# Variants of a helical minibinder against a Solanum Ty3 capsid-like protein

The surface covered by the binder comprised nonpolar side chains from neighbouring target helices, charged residues around them, and a loop containing two acidic residues and two prolines. The target was a Ty3 transposon capsid-like protein domain-containing protein from Solanum, and the 68-residue minibinder met it with two helices.

Target sequence: MLSQAVTNQVGQQRGARQEEADTSRIREFLRMNPPSFSGSSTTEDPKNFIEELKMVFNVMHVTDIVRVELAAYQLKNVARTWFDQWKGSRVEDAPPTSWACFEEAFLGRFFPR

Starting binder sequence: SLEGMTADELEARIRRLEKRVRELEREYARYKEAGDEERARRARKEMVKTKKEAEKAIRELLRKLRNQ

Co-folded model of the target and the binder:
Amino acid sequence: MLSQAVTNQVGQQRGARQEEADTSRIREFLRMNPPSFSGSSTTEDPKNFIEELKMVFNVMHVTDIVRVELAAYQLKNVARTWFDQWKGSRVEDAPPTSWACFEEAFLGRFFPR
Amino acid sequence: SLEGMTADELEARIRRLEKRVRELEREYARYKEAGDEERARRARKEMVKTKKEAEKAIRELLRKLRNQ
């Protein structure tokens, strides 16, 4: 357990508690140059898109609300239109959207079979 | 308005709204368990509204960060 392990435990020099001040998670996501998905090309791999995002989100410790909005931000064209329609259809009595619900819906739409 | 907020202000707002959603989720669960359907319904409506506010703030932050 050397300084690297302690530094990693400290969350890279956070030290004490600063969770409320550590709100730059969304900036960090953008810096990692995350994948995009258009839904317009047969060469796109929707499962790989989801898996890459999950790897990023797990490192960043983001909540389901943030995960869904970050994923939606990376959707273009057909996929963005689908997301807007899917989310709108769930507004009235639907329970709050979770990442699991988004992932299931996305793969059901874009991953054949 | 959200457009006039800095990125730091938006991030703080998002975290506050996330915390409020979690508080409302706990209230909803408690009212449902107690059979208080009216308060459960009110908590759920406020939760949905608060979540929509969080989503709007996240979208504005993303727009602001992308444009630099």

All structures and effects on binding described here were computed, and none was measured. Each variant was built on and compared with the incumbent, the best design up to that point. Residues belong to the binder unless marked as the target's.

In the starting model, Asp8 and Glu11 on the first helix formed salt bridges with target Arg27, and Glu18 paired with target Arg25. On the second helix, Ile58, Leu61, Leu62 and Leu65 covered the nonpolar patch, while Arg44, Met47 and Lys51 met the loop.

## Phe62 and Gln65

With phenylalanine in place of Leu62 and glutamine in place of Leu65, the variant greatly underperformed the starting design in silico. Leu62 had rested against target Ile26, Leu30, Leu70 and Tyr73, and Leu65 against target Arg27 and Leu30. No reliable binding mode was predicted, perhaps because the patch could not accommodate the added bulk, the added polarity or both.

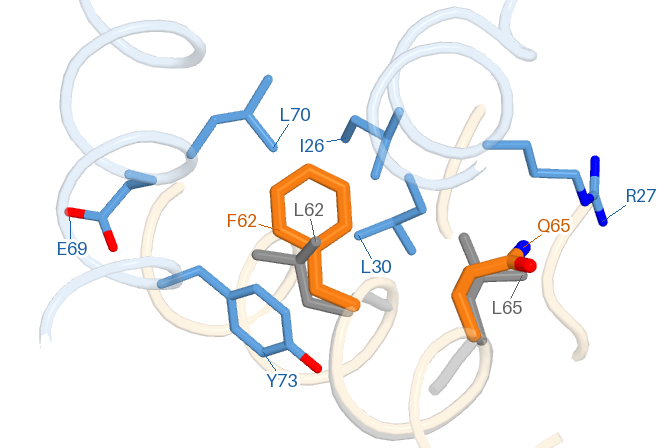
Phe62 and Gln65 (orange) and the old leucines (gray) are overlaid in the earlier pose beside target Ile26, Leu30 and Tyr73 (blue). Each close-up shows one of several predicted models, with close polar atoms joined by dashes; the description keeps to bonds found in a majority of the models.

## Met44 and Asn62

Methionine in place of Arg44, with asparagine in place of Leu62, underperformed by a wide margin in silico. Arg44 had formed a salt bridge with target Asp93 and hydrogen bonds to the loop's backbone. The variant could not be placed with confidence. Methionine cannot make those bonds, and asparagine probably suited the nonpolar patch poorly.

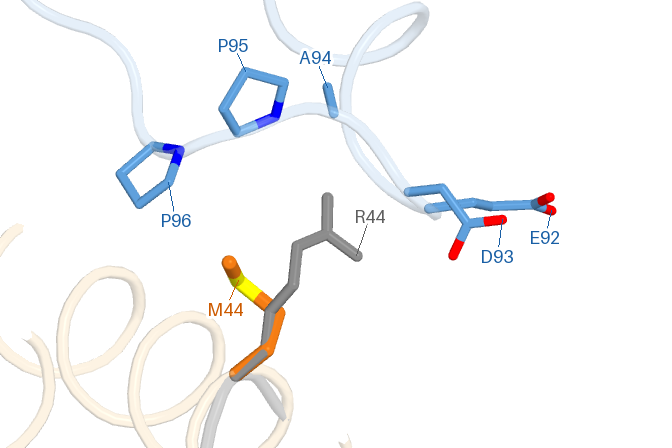
Met44 is laid onto the earlier pose near target Asp93 and Ala94.

## Gln18 and Asp55

Glutamine in place of Glu18 and aspartate in place of Glu55 together underperformed severely in silico. The glutamates had paired with target Arg25 and Lys87, respectively. Neutralizing one and shortening the other may have weakened both salt bridges, but the modelled complex was too uncertain to show this.

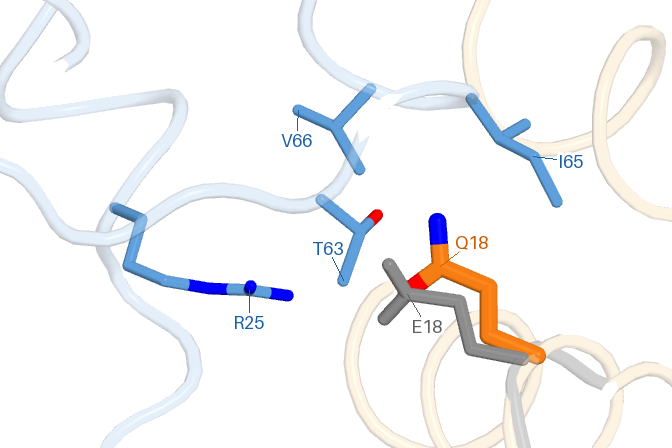
Gln18 is superimposed on the earlier pose beside target Arg25 and Thr63.

## Phe44 and His66

The variant with phenylalanine in place of Arg44 and histidine in place of Arg66 outperformed the starting design in silico and became the incumbent. Phe44 traded arginine's polar bonds for packing against target Pro95, a pairing that generally suits aromatic rings. His66 hydrogen-bonded to target Tyr73, which Arg66 had only grazed. Either change could have outweighed the loss of Met47's contact with target Pro96.

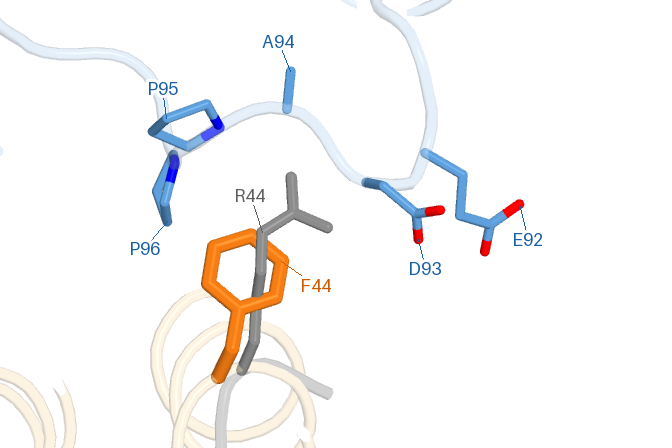
Phe44 is shown with the target loop from Glu92 to Pro96.

## Tyr15 and Met22

Tyrosine in place of Arg15, with methionine in place of Arg22, outperformed the incumbent in silico, and both mutations were carried forward. Position 15 gave up a salt bridge with target Glu19 but added a hydrogen bond to its packing against target Asp22. Binder position 22 made little contact before or after. Glu11 gained hydrogen bonds to the backbone of target Arg25 and Ile26, so the benefit may partly have reflected a better-seated first helix.

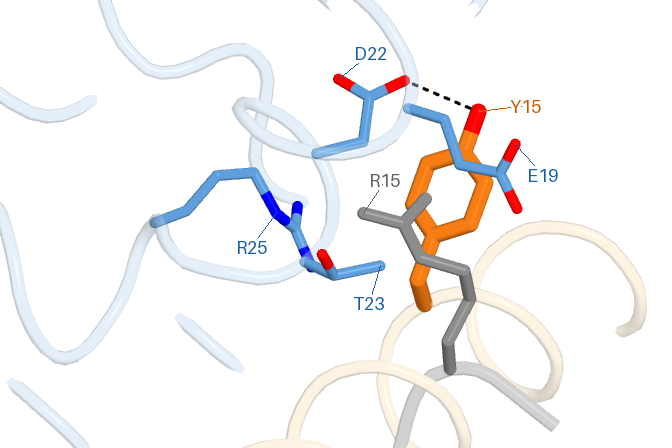
Tyr15 appears alongside target Glu19, Asp22 and Arg25.

## Ala11 and Tyr44

Alanine in place of Glu11 and tyrosine in place of Phe44 greatly underperformed in silico. Ala11 touched target Asp22 and Thr23 but lacked glutamate's backbone hydrogen bonds and its salt bridge to target Arg27. Asp8 lost its bridge too. Tyr44 shifted from target Pro95 to Pro96 and bonded to the backbone of target Ala94. The dismantled polar network seemed the likelier cause, although neither mutation was tested alone.

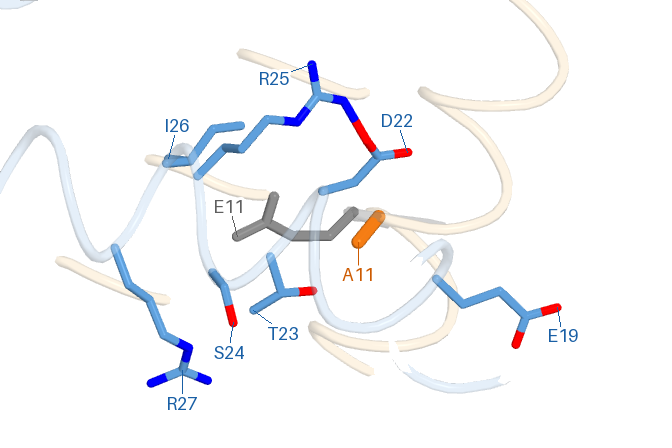
Ala11 is shown near target residues Asp22 to Arg27.

## Gln8 and Gln65

With glutamine in place of both Asp8 and Leu65, the design underperformed heavily in silico. Gln8 made no lasting contact where aspartate had paired with target Arg27. Gln65 still met target Leu30 but no longer that arginine, whose backbone also lost its bond to Glu11. The shared loss suggested that target Arg27 was an important anchor.

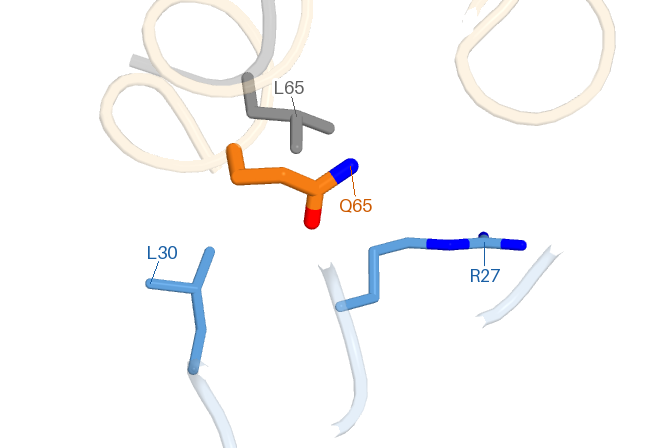
Gln65 is drawn with target Arg27 and Leu30.

## Asp14 and Phe51

Aspartate in place of Ile14, combined with phenylalanine in place of Lys51, underperformed by a large margin in silico. Ile14 had lain against target Ile26, and Lys51 against target Ile65 and Pro96. No dependable pose emerged. A charge beside a nonpolar side chain is usually costly, and the new ring may also have crowded the loop.

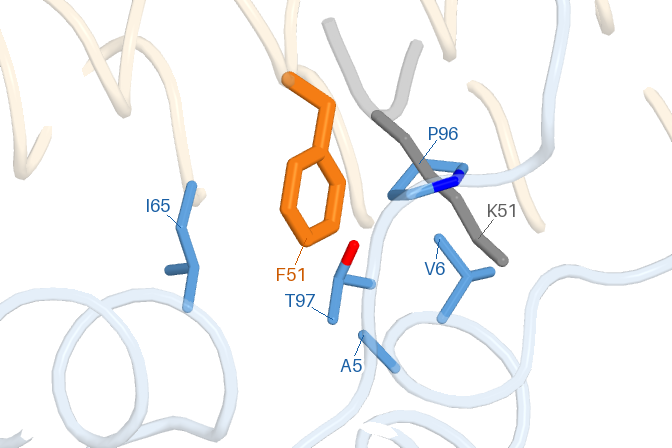
Phe51 is shown with target Ile65, Pro96 and Thr97.

## Arg22 and Arg48

Arginine in place of both Met22 and Val48 underperformed the incumbent in silico. The restored Arg22 only brushed target Thr63, and Arg48 exchanged valine's packing against target Pro95 for a marginal contact with target Glu92. Glu11 also lost its bond to the backbone of target Arg25. Neither arginine appeared to gain enough to offset these losses.

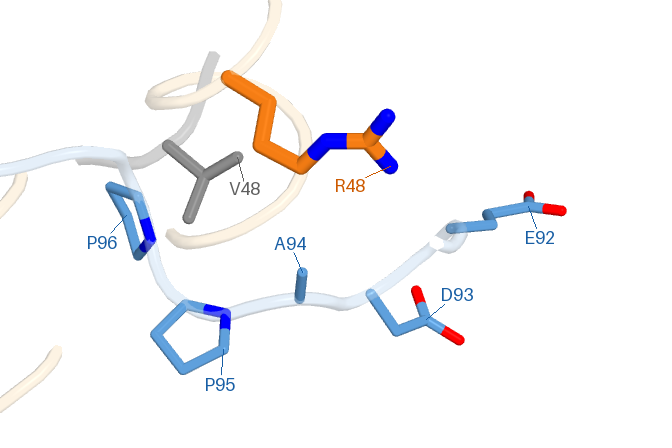
Arg48 appears beside target Glu92, Asp93 and Pro95.

## Arg48 and Ala51

Arginine in place of Val48, with alanine in place of Lys51, outperformed in silico, and this variant became the incumbent. Arg48 left target Pro95 to hydrogen-bond with the backbone of target Glu92 and lie against target Asp93. Ala51 retained contact with target Pro96 but not target Ile65. Since Arg48 had also featured in the preceding variant, its value seemed to depend on context; removing the nearby lysine may have relieved crowding or charge repulsion.

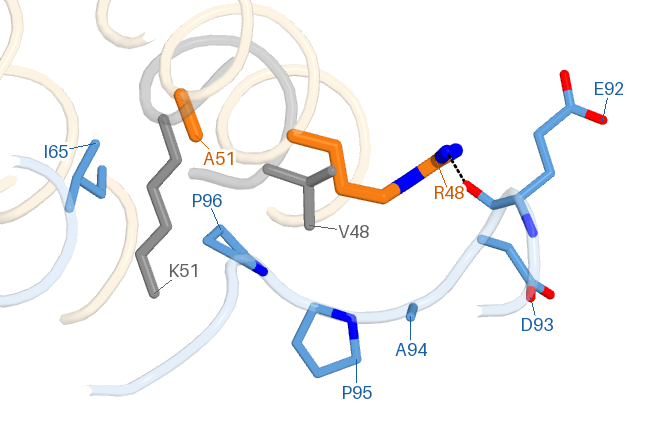
Arg48 and Ala51 are shown with target Ile65, Glu92, Asp93 and Pro96.

## Gln11 and Met18

The variant carrying glutamine in place of Glu11 and methionine in place of Glu18 underperformed severely in silico. The glutamates had formed salt bridges with target Arg27 and Arg25, along with hydrogen bonds to the target backbone. With both charges removed, no trustworthy complex was predicted, consistent with these acids positioning the first helix.

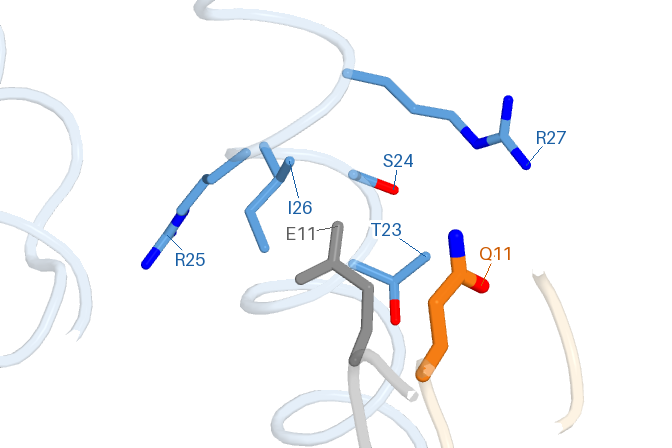
Gln11 is drawn beside target residues Thr23 to Arg27.

## Asp18 and Ile65

Aspartate in place of Glu18 and isoleucine in place of Leu65 underperformed in silico. Asp18 kept the hydrogen bonds to target Thr63 but lost the salt bridge to target Arg25 and the packing against target Val66. The new isoleucine kept leucine's partners, although Leu62 lost contact with target Leu30. The acid's shorter reach was a plausible explanation.

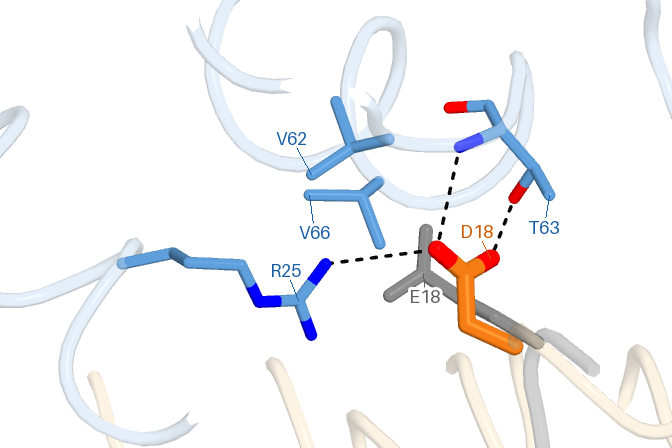
Asp18 is shown with target Arg25, Thr63 and Val66.

## His18 and Ile21

Histidine in place of Glu18, with isoleucine in place of Val21, greatly underperformed in silico. His18 still bonded to the side chain of target Thr63, but lost the bond to its backbone and the bridge to target Arg25. Ile21 scarcely met target Ile65, against which valine had packed. Glu11 lost backbone bonds as well, suggesting a disturbance along the first helix.

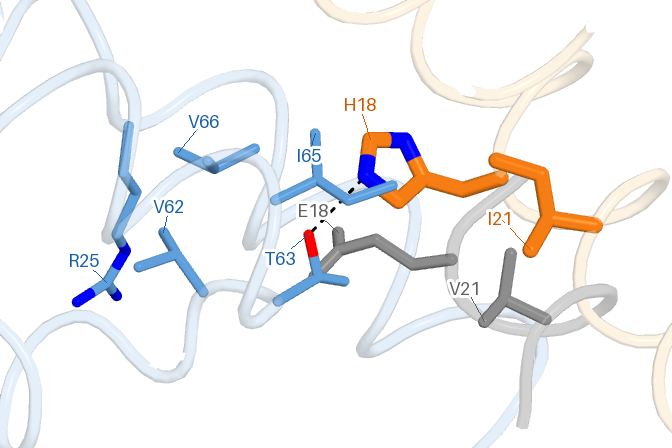
His18 and Ile21 appear near target Arg25, Thr63 and Ile65.

## Ile62 and Phe66

With isoleucine in place of Leu62 and phenylalanine in place of His66, the design underperformed in silico. Leu62 had reached target Leu30, Leu70 and Tyr73, whereas Ile62 reached only the tyrosine. Phe66 replaced a hydrogen bond to target Tyr73 with packing against it and target Leu30. That packing apparently did not make up for the missing bond and isoleucine's reduced coverage.

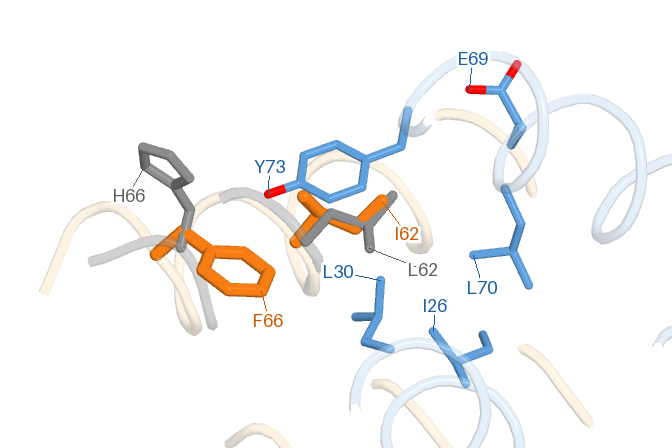
Ile62 and Phe66 are shown with target Leu30, Leu70 and Tyr73.

## Glu47 and Asp55

Glutamate in place of Met47 and aspartate in place of Glu55 together underperformed in silico. Position 47 still touched target Pro96, and position 55 still paired with target Lys87 while lying close to the like charge of target Glu69. The unchanged contacts left the result unexplained.

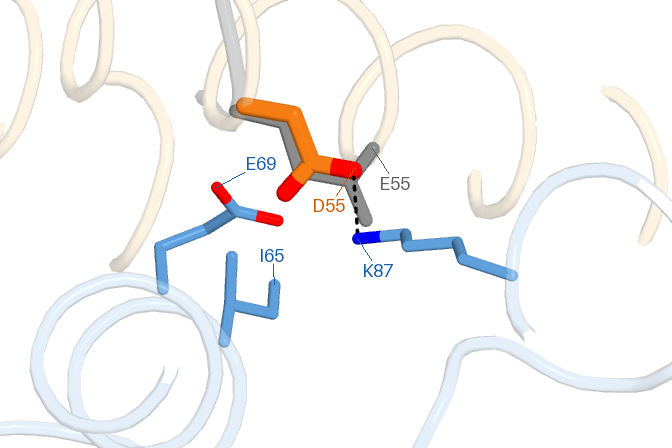
Asp55 is drawn with target Ile65, Glu69 and Lys87.

## Leu18 and Phe62

Leucine in place of Glu18, with phenylalanine in place of Leu62, underperformed by a wide margin in silico. The binder's placement became uncertain. Leucine could not reproduce glutamate's polar bonds to target Arg25 and Thr63, and phenylalanine may have been too bulky for the site among target Leu30, Leu70 and Tyr73.

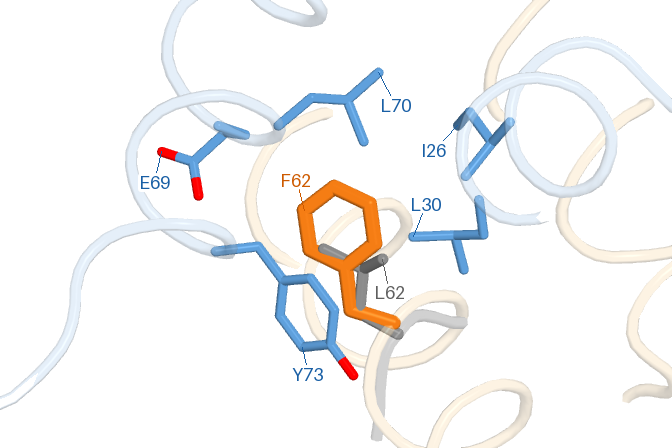
Phe62 is overlaid on the earlier pose near target Leu30, Leu70 and Tyr73.

## Glu47 and Ile48

Glutamate in place of Met47 and isoleucine in place of Arg48 roughly matched the incumbent in silico and were not retained. Packing against target Pro96 and Asp93 persisted. Arginine's hydrogen bond to the backbone of target Glu92 disappeared, but Lys52 formed one instead, possibly compensating. The tolerance of Glu47 here hinted that Asp55 had been the liability in their earlier pairing.

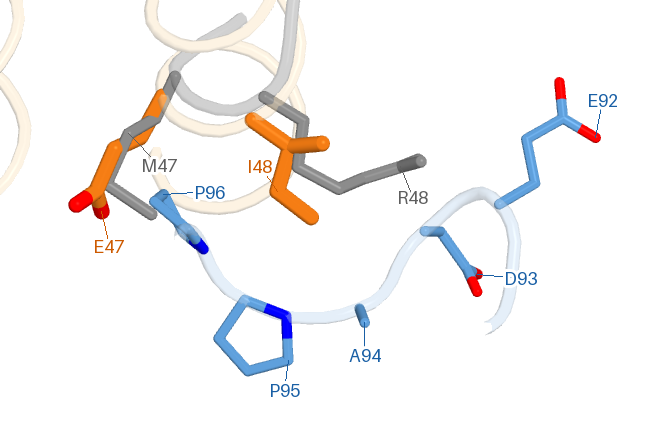
Glu47 and Ile48 appear beside target Glu92, Asp93 and Pro96.

## Leu21 and Asn48

The variant with leucine in place of Val21 and asparagine in place of Arg48 performed about level with the incumbent in silico and did not replace it. Leu21 preserved the contact with target Ile65. Asn48 left target Glu92 and Asp93 for a backbone hydrogen bond to target Ala94 and packing against target Pro96, apparently an even exchange.

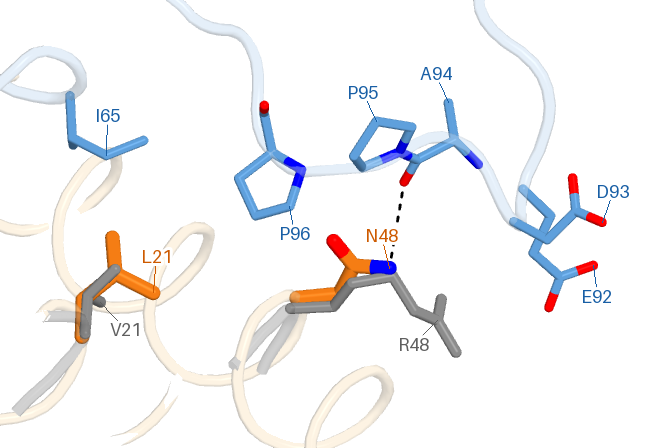
Leu21 and Asn48 are shown with target Ile65, Ala94 and Pro96.

## The final design and the target's preferences

The best design overall carried Tyr15, Met22, Phe44, Arg48, Ala51 and His66. It greatly outperformed the starting design in silico, and its interface was predicted with confidence.

Final binder sequence: SLEGMTADELEARIYRLEKRVMELEREYARYKEAGDEERARRAFKEMRKTAKEAEKAIRELLRKLHNQ

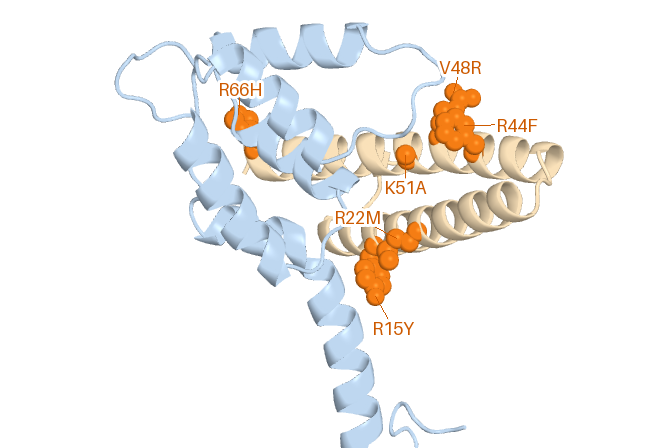
The whole final complex shows the target in pale blue, the binder in pale orange and the mutated side chains as orange spheres.

Because mutations came in pairs, preferences at single positions remained inferences. On the first helix, the predictions favored acids facing target Arg25 and Arg27: Asp8, and glutamates at positions 11 and 18 that combined salt bridges with hydrogen bonds to the target backbone. Every variant that neutralized or shortened one of these underperformed.

Over the patch around target Ile26, Leu30, Leu70 and Tyr73, the predictions favored aliphatic side chains, namely Ile14, Leu62 and Leu65, alongside the unvaried Ile58 and Leu61. Polar residues here, and an aromatic or beta-branched residue at position 62, appeared best avoided. At the rim, the preferred arrangement paired glutamate rather than aspartate at position 55 with target Lys87, and His66 with target Tyr73.

The target loop from Glu92 to Pro96 appeared more permissive. There the predictions favored phenylalanine at position 44 and a small rather than aromatic side chain at position 51, while positions 47 and 48 accepted varied chemistry in designs that carried Ala51.